# Side-chain swaps in a nanobody designed against a bacterial DUF5615 protein

## The starting design

The starting design is a 123-residue nanobody modelled against a largely helical surface of a bacterial DUF5615 domain-containing protein. All structures and effects on binding come from a prediction model, and none is measured.

Target sequence, possibly one domain of the protein: MRFVIDMNLSPAWVDFLREAGHQAQHWSEIGPGDAPDETVLQWASENDHVLVTSDLDFGAMLAGSGRRRPSVVQIRSDLLTPVAIGTMVLAALQKAEPDLDRGALLSIDPGRARMRLLPLPGPELA

Starting nanobody: QVQLVETGGGLVQAGGSLRLSCVASGGTSSIKVMGWFRQAPGKERDFVAGIVLKFDLPYYQDSVKGRFTISRDNAKNTVYLQMNSLKPEDTAVYYCKATPLVGRRTYPLEDVWGRGTLVTVSS

Modelled complex:
């Protein structure tokens, strides 16, 4: 899969994902470090990348917009390095690959991974 | 031209153990990842375990974590899957996969698969 790593995650994720057989680049190689979240999301959609982020606001943005793209991987952990959570991320990506190819929000925390298909329900109750 | 051969499948009672082997041959010098997938009858192929070779870093599907161990023998280009505490739901054809580096792309288009080995776990 092709990943773009958000500014809130270390560039070390790029080499980690590449050595695990993926394509990856860090947002710092693409655009301004202070780019709005919507700009990052739009770029990932237009360039067929899965966005990897620790920012929880992307779920609300996906729900509010009704988007089918991009897929987003949220890492919900206090420890955000490949050493700390990388093996859980790799396993979750392997299981989620078909859904991430179609459009999904994958949330990963130290205890588990959870998947929601895009588009997310709107701001009202589903 | 990477080629993969799986061995070690068979019939085992629930609670038992098996060890699968996957031997890689041909242009193996650029393999980055090796792993195991399984396909039960009527199901899609599902991830089991993988190992990032540069880091010697194993990773597992949740349902097998603690029961299965992936390991390798660098001298023999071989990856093993030790399967303990086997359950009837582990019954499947087990496939070895290798992701070789081809040019600058390591996307699934370049993945190499073995022919598979059948594991049957009886209750």
């Amino acid at each position: 899969m092709r990943f773009v790593i958000d500014m809130n995650l270390s560039p070390a994720w790029v080499d980690f994902l590449r050595e695990a057989g993926h394509q990856a680049q860090h947002w710092s190689e693409i655009g301004p470090g202070d780019a709005p979240d919507e700009t990052v999301l739009q770029w990932a959609s237009e360039n067929d990348h899965v966005l990897v982020t620790s920012d929880l606001d992307f779920g609300a943005m996906l729900a509010g917009s009704g988007r089918r793209r991009p897929s987003v991987v949220q890492i919900r952990s206090d420890l955000l390095t490949p050493v700390a959570i990388g093996t859980m991320v790799l396993a979750a990506l392997q299981k989620a690959e078909p859904d991430l190819d179609r459009g999904a929000l994958l949330s990963i925390d130290p205890g588990r991974a959870r998947m929601r298909l895009l588009p997310l329900p709107g701001p009202e109750l589903a | 031209q990477v080629q993969l051969v799986e061995t070690g499948g068979g019939l085992v009672q629930a609670g038992g153990s098996l060890r699968l082997s996957c031997v890689a041959s041909g242009g193996t010098s650029s393999i980055k990842v090796m792993g195991w997938f399984r396909q039960a009858p009527g199901k899609e192929r599902d991830f089991v375990a993988g190992i990032v070779l540069k880091f010697d870093l194993p990773y597992y599907q949740d349902s097998v974590k603690g029961r299965f161990t992936i390991s390798r023998d660098n001298a023999k280009n071989t990856v093993y899957l030790q399967m303990n505490s086997l359950k009837p739901e582990d019954t499947a054809v087990y496939y070895c996969k290798a992701t070789p580096l081809v040019g600058r792309r390591t996307y699934p288009l370049e993945d190499v698969w073995g022919r598979g080995t059948l594991v049957t776990v009886s209750s």

Numbering is sequential along each chain and follows no antibody scheme. The nanobody meets two helical stretches of the target. On the first, K32 of CDR1 forms a salt bridge with target E19, and V33 rests against A20. From CDR2, V52 touches E19 and A20, K54 touches E19, and F55 covers F16 and E19. L57 spans the two stretches, reaching F16 and T87. On the second, Y59 lies across target T87, L90 and A91, while framework F47 meets A91 and Q94.

Each step makes one swap in the nanobody and is compared with the parent, the best design up to that point.

## Step 1: P to V at position 100

P100, in CDR3, has no steady contact with the target. Swapping it for valine is predicted to strengthen binding greatly, and this design becomes the parent.

Valine makes no steady contact either, but nanobody K54 gains a salt bridge with target E19, and Y107 and L109 now reach target Q23 and G21, respectively. Removing proline's backbone constraint may let CDR3 settle closer to the target.

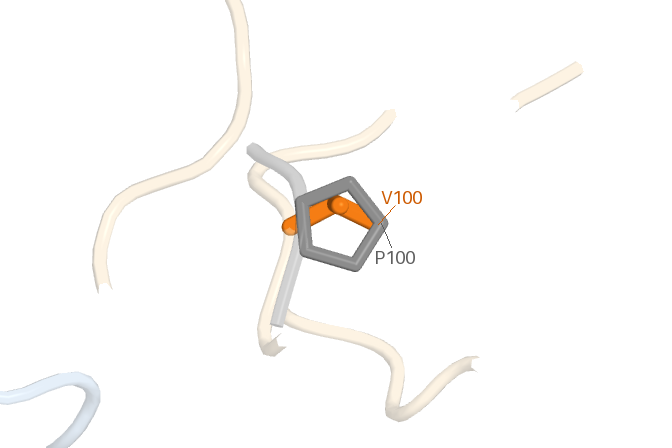
P to V at position 100, with the old side chain gray and the new one orange; target residues, blue in the close-ups, are too distant to be drawn here. Dashes in these pictures mark polar contacts in a single prediction; the text counts only contacts that most of the models share.

## Step 2: V to S at position 52

V52, in CDR2, sits against target E19 and A20. Serine here is predicted to be highly damaging, so valine stays.

The model cannot place the variant with confidence. Serine is smaller and more polar, and the site probably depends on valine's close nonpolar fit against the helix.

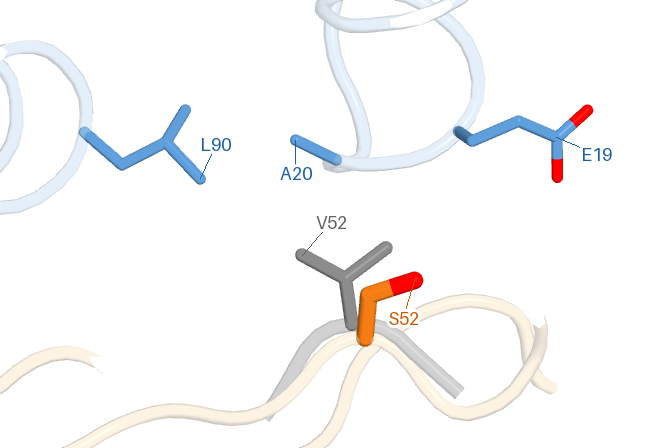
V to S at position 52, overlaid on the parent's pose, with target E19, A20 and L90.

## Step 3: Y to R at position 59

The ring of CDR2 residue Y59 covers target T87, L90 and A91. Arginine is predicted to weaken binding and is not kept.

The pose shifts, with R59 touching target Q94 and forming a salt bridge with target E97. Nanobody F55 gains L90, and Y107 gains R2 and H49, but V33 loses A20, and F47 loses A91 and Q94. The new contacts apparently do not make up for the original fit across the helices.

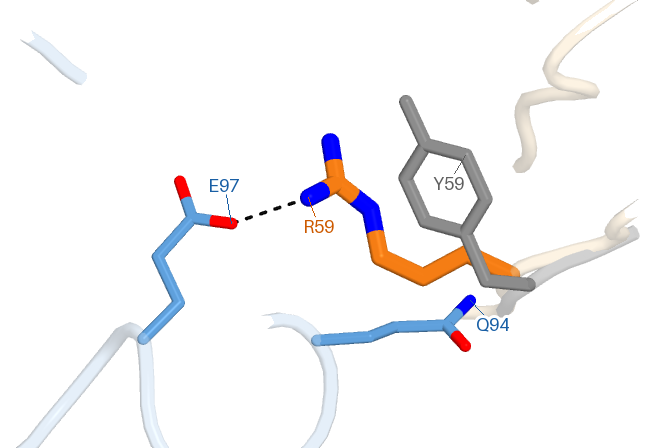
Y to R at position 59, with the parent overlaid on the new pose, beside target Q94 and E97.

## Step 4: K to I at position 32

K32, in CDR1, lies along target E19 and pairs with its charge. With isoleucine, binding is predicted to weaken sharply, and the parent is unchanged.

No reliable binding arrangement emerges. Isoleucine offers the glutamate no countercharge, so loss of the salt bridge is a likely cause.

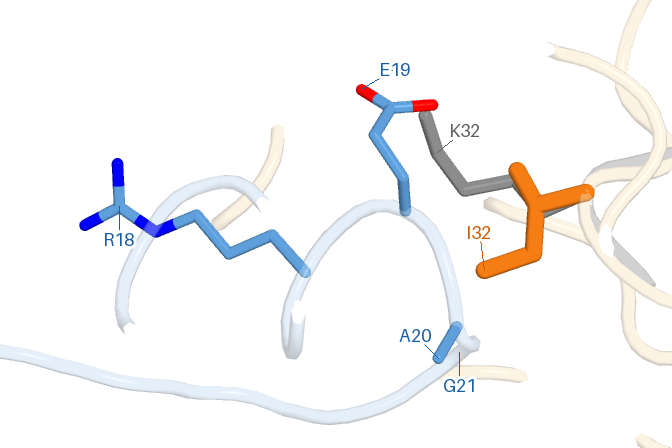
K to I at position 32, overlaid on the parent's pose, with target R18, E19, A20 and G21.

## Step 5: L to N at position 109

In the parent, L109 of CDR3 touches target loop residues G21 and H22. Asparagine is predicted to be tolerated, with no clear gain, so leucine remains.

N109 stays against G21 and hydrogen-bonds to its backbone, but no longer touches H22. Glycine leaves its backbone accessible, and the polar bond may roughly offset the lost nonpolar contact.

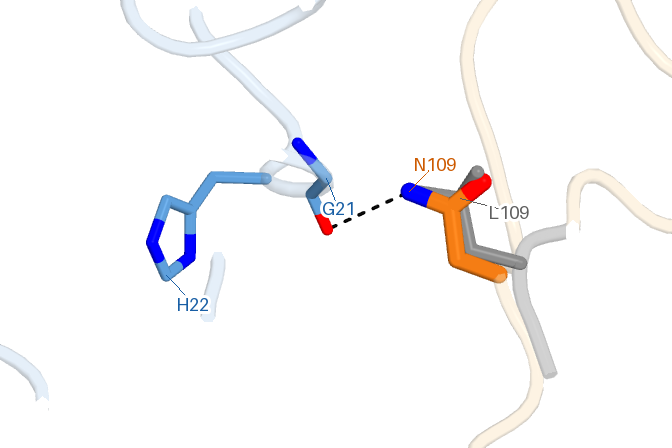
L to N at position 109, with target G21 and H22.

## Step 6: L to Y at position 57

CDR2 residue L57 reaches both target F16 and T87. Tyrosine in its place is predicted to be severely damaging and is dropped.

The resulting complex is too uncertain for its contacts to be read. A long, rigid ring with a hydroxyl may not fit where leucine sits between the helical stretches.

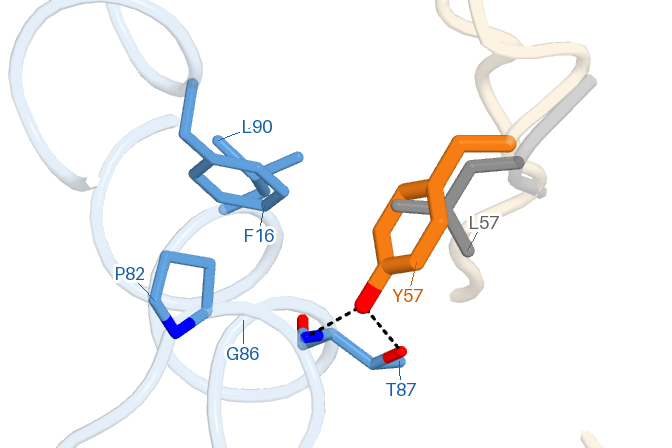
L to Y at position 57, with target F16, P82, G86, T87 and L90.

## Step 7: Y to H at position 59

Histidine replaces the tyrosine that lies over target T87, L90 and A91. The swap is predicted to weaken binding greatly, and Y59 is retained.

The model finds no dependable placement for the nanobody. Histidine is aromatic but smaller and more polar, and probably covers this mostly nonpolar patch less well.

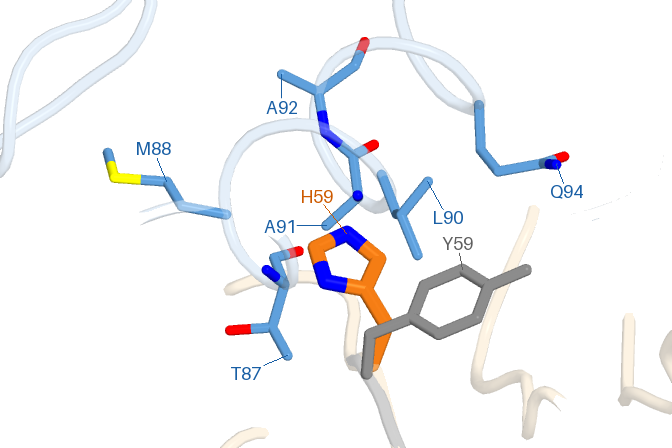
Y to H at position 59, overlaid on the parent's pose, with target T87, M88, L90, A91, A92 and Q94.

## Step 8: T to S at position 99

T99, in CDR3, only grazes target G21. Serine, which lacks its methyl group, is predicted to be highly damaging, so threonine stays.

S99 has no steady target contact. Nanobody K54 also loses its salt bridge with target E19, and L109 loses H22. These wider losses suggest that threonine's compact, branched shape helps position the loop.

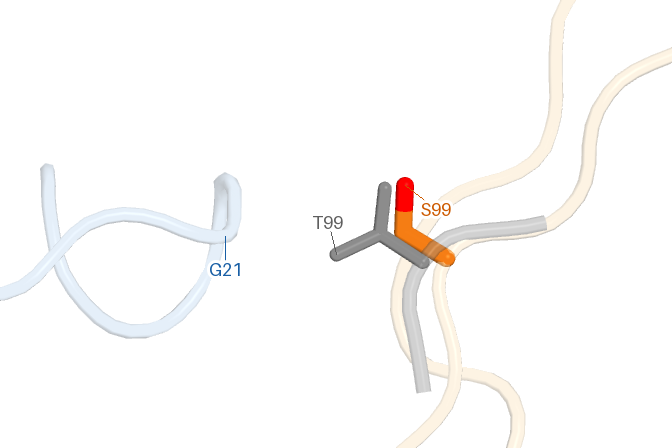
T to S at position 99, with target G21.

## Step 9: K to R at position 54

K54, in CDR2, rests against target E19 and forms a salt bridge with it. Arginine is predicted to leave binding essentially unchanged, and the parent keeps lysine.

R54 preserves both the contact and the salt bridge. Either long, positively charged side chain seems able to serve the glutamate from here.

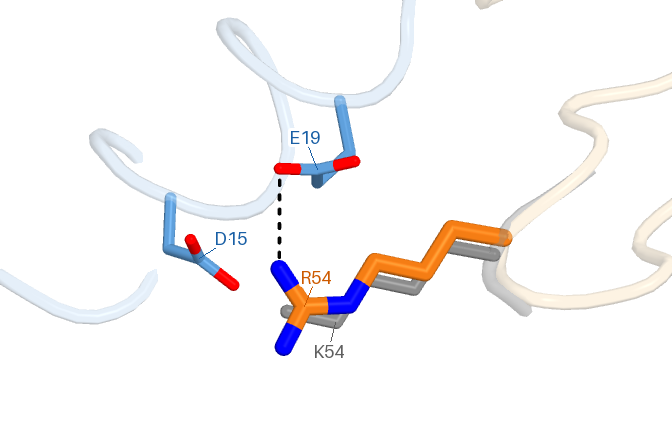
K to R at position 54, with target D15 and E19.

## Step 10: T to F at position 99

Phenylalanine replaces the threonine at the edge of target G21. Binding is predicted to weaken greatly, and the swap is discarded.

The variant has no well-defined position on the target. Since both a smaller and a much larger residue fare badly, threonine's particular shape may matter more than its light contact suggests.

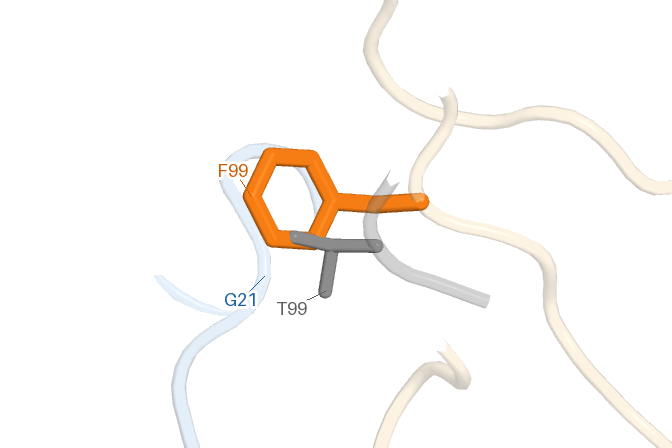
T to F at position 99, with target G21.

## Step 11: K to Y at position 97

Nanobody K97, at the base of CDR3, makes only marginal contact with target Q94. Tyrosine is predicted to be severely damaging and is not carried forward.

The model cannot settle on a bound arrangement. So slight an original contact does not explain this, though a ring here might disturb the base of the loop.

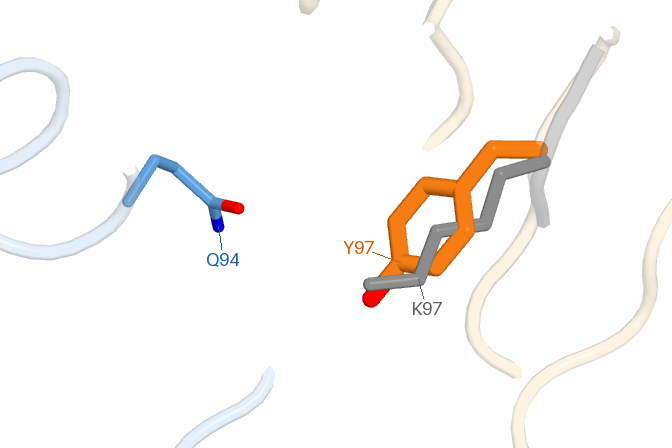
K to Y at position 97, overlaid on the parent's pose, with target Q94.

## Step 12: Y to W at position 59

Tryptophan takes the place of Y59 over target T87, L90 and A91. It is predicted to weaken binding substantially, so the parent stands.

W59 keeps L90 and A91 but not T87. Nanobody L57 also loses T87, F47 loses A91, and K54 loses its salt bridge with E19. The wider ring probably unsettles its neighbours. Together with arginine and histidine, this points to a site matched to tyrosine's size and shape.

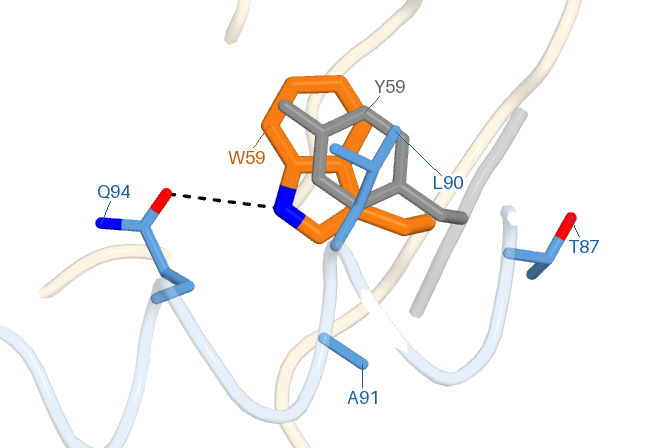
Y to W at position 59, with target T87, L90, A91 and Q94.

## Step 13: V to M at position 52

Methionine replaces the valine beside target E19 and A20. This swap is predicted to be highly damaging, and V52 remains.

No trustworthy complex is obtained. Methionine is nonpolar but longer and unbranched, so hydrophobicity alone appears insufficient here.

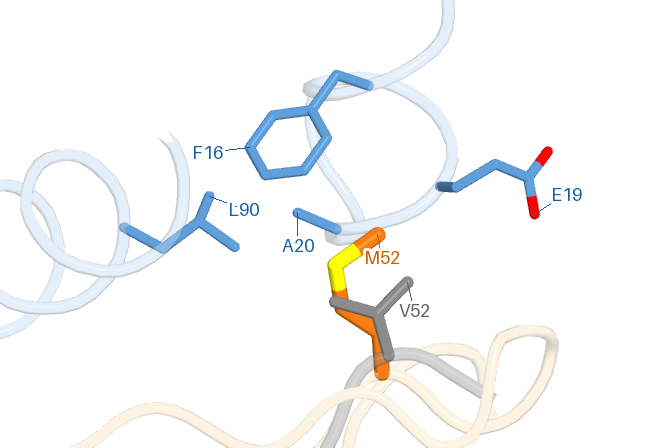
V to M at position 52, with target F16, E19, A20 and L90.

## Step 14: V to Y at position 52

The same valine, in contact with target E19 and A20, is swapped for tyrosine. A large weakening of binding is predicted, leaving the parent as it is.

The nanobody's placement is again uncertain. The ring likely crowds the helix, and the three swaps at this position together suggest a tight space suited to a small, branched, nonpolar residue.

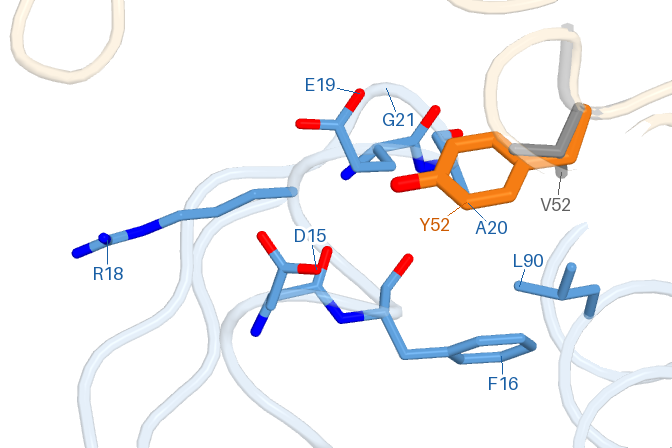
V to Y at position 52, overlaid on the parent's pose, with target D15, F16, R18, E19, A20, G21 and L90.

## Step 15: K to Y at position 32

Tyrosine replaces the CDR1 lysine that pairs with target E19. The change is predicted to be severely damaging, and lysine is kept.

The model gives no convincing bound structure. Tyrosine can donate a hydrogen bond but, like isoleucine, lacks lysine's charge and flexibility, which this site appears to need.

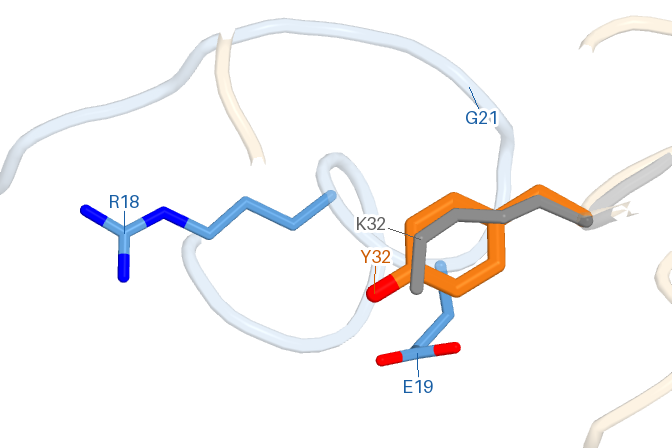
K to Y at position 32, overlaid on the parent's pose, with target R18, E19 and G21.

## Step 16: Y to I at position 107

Y107, in CDR3, leans on Q23 in a target strand. Isoleucine is predicted to be tolerated without being advantageous, so it is not adopted.

I107 keeps the Q23 contact, which suggests that neither the ring nor the hydroxyl is essential.

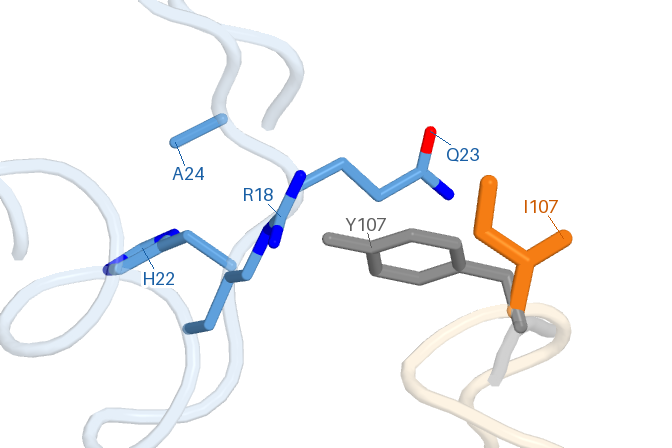
Y to I at position 107, with target R18, H22, Q23 and A24.

## Step 17: Y to H at position 107

Histidine replaces the tyrosine that touches target Q23. It is predicted to strengthen binding, and this design becomes the parent.

H107 has no steady target contact, while nanobody framework residue D46 gains a salt bridge with target K95. The benefit may be indirect, through a small adjustment in how the nanobody sits, but the contacts do not show how it arises.

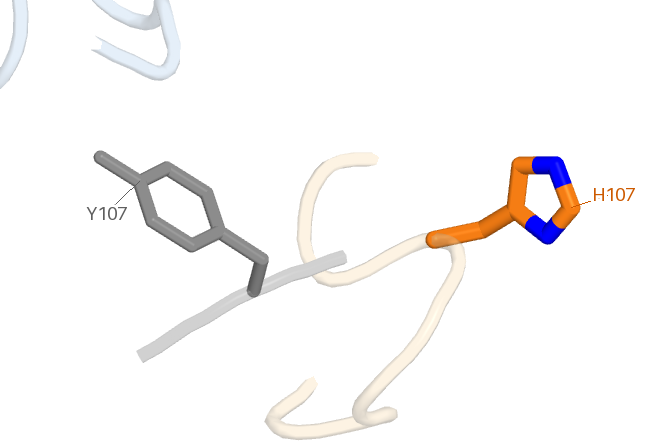
Y to H at position 107, with the parent overlaid on the new pose and no target residue near enough to be drawn.

## The final design

The best design carries P to V at position 100 and Y to H at position 107. It is predicted to bind much more strongly than the starting design, although the modelled interface is only moderately confident.

Final nanobody: QVQLVETGGGLVQAGGSLRLSCVASGGTSSIKVMGWFRQAPGKERDFVAGIVLKFDLPYYQDSVKGRFTISRDNAKNTVYLQMNSLKPEDTAVYYCKATVLVGRRTHPLEDVWGRGTLVTVSS

It retains the starting contacts and adds salt bridges from K54 to target E19 and from D46 to target K95. In CDR3, T99 touches target G21, P108 touches Q23, and L109 touches G21 and H22.

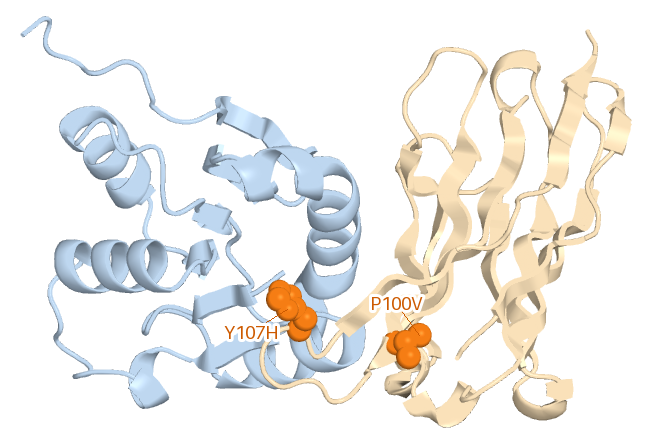
The final complex, with the target pale blue, the nanobody pale orange and the side chains that differ from the start as orange spheres.

## What the predictions favor for this target

The predictions favor positive charge around target E19, supplied by lysine at nanobody position 32 and lysine or arginine at 54. They also favor closely fitted side chains on the helices: valine at 52 against E19 and A20, leucine at 57 between F16 and T87, and tyrosine at 59 over T87, L90 and A91. Nanobody V33, D46, F47 and F55 contribute contacts but are not varied, so their preferences remain unknown.

In CDR3, the predictions favor keeping T99 and K97, with valine at 100 and histidine at 107. Neither of the last two steadily touches the target, so their value probably lies in how the loop is arranged. Position 109 accepts leucine or asparagine beside target G21.

The changes to avoid are removing the charge at 32, altering the size or shape of 52, 59 or 99, and placing tyrosine at 57 or 97. A new salt bridge is not enough in these predictions when it comes at the cost of the fit across the helices.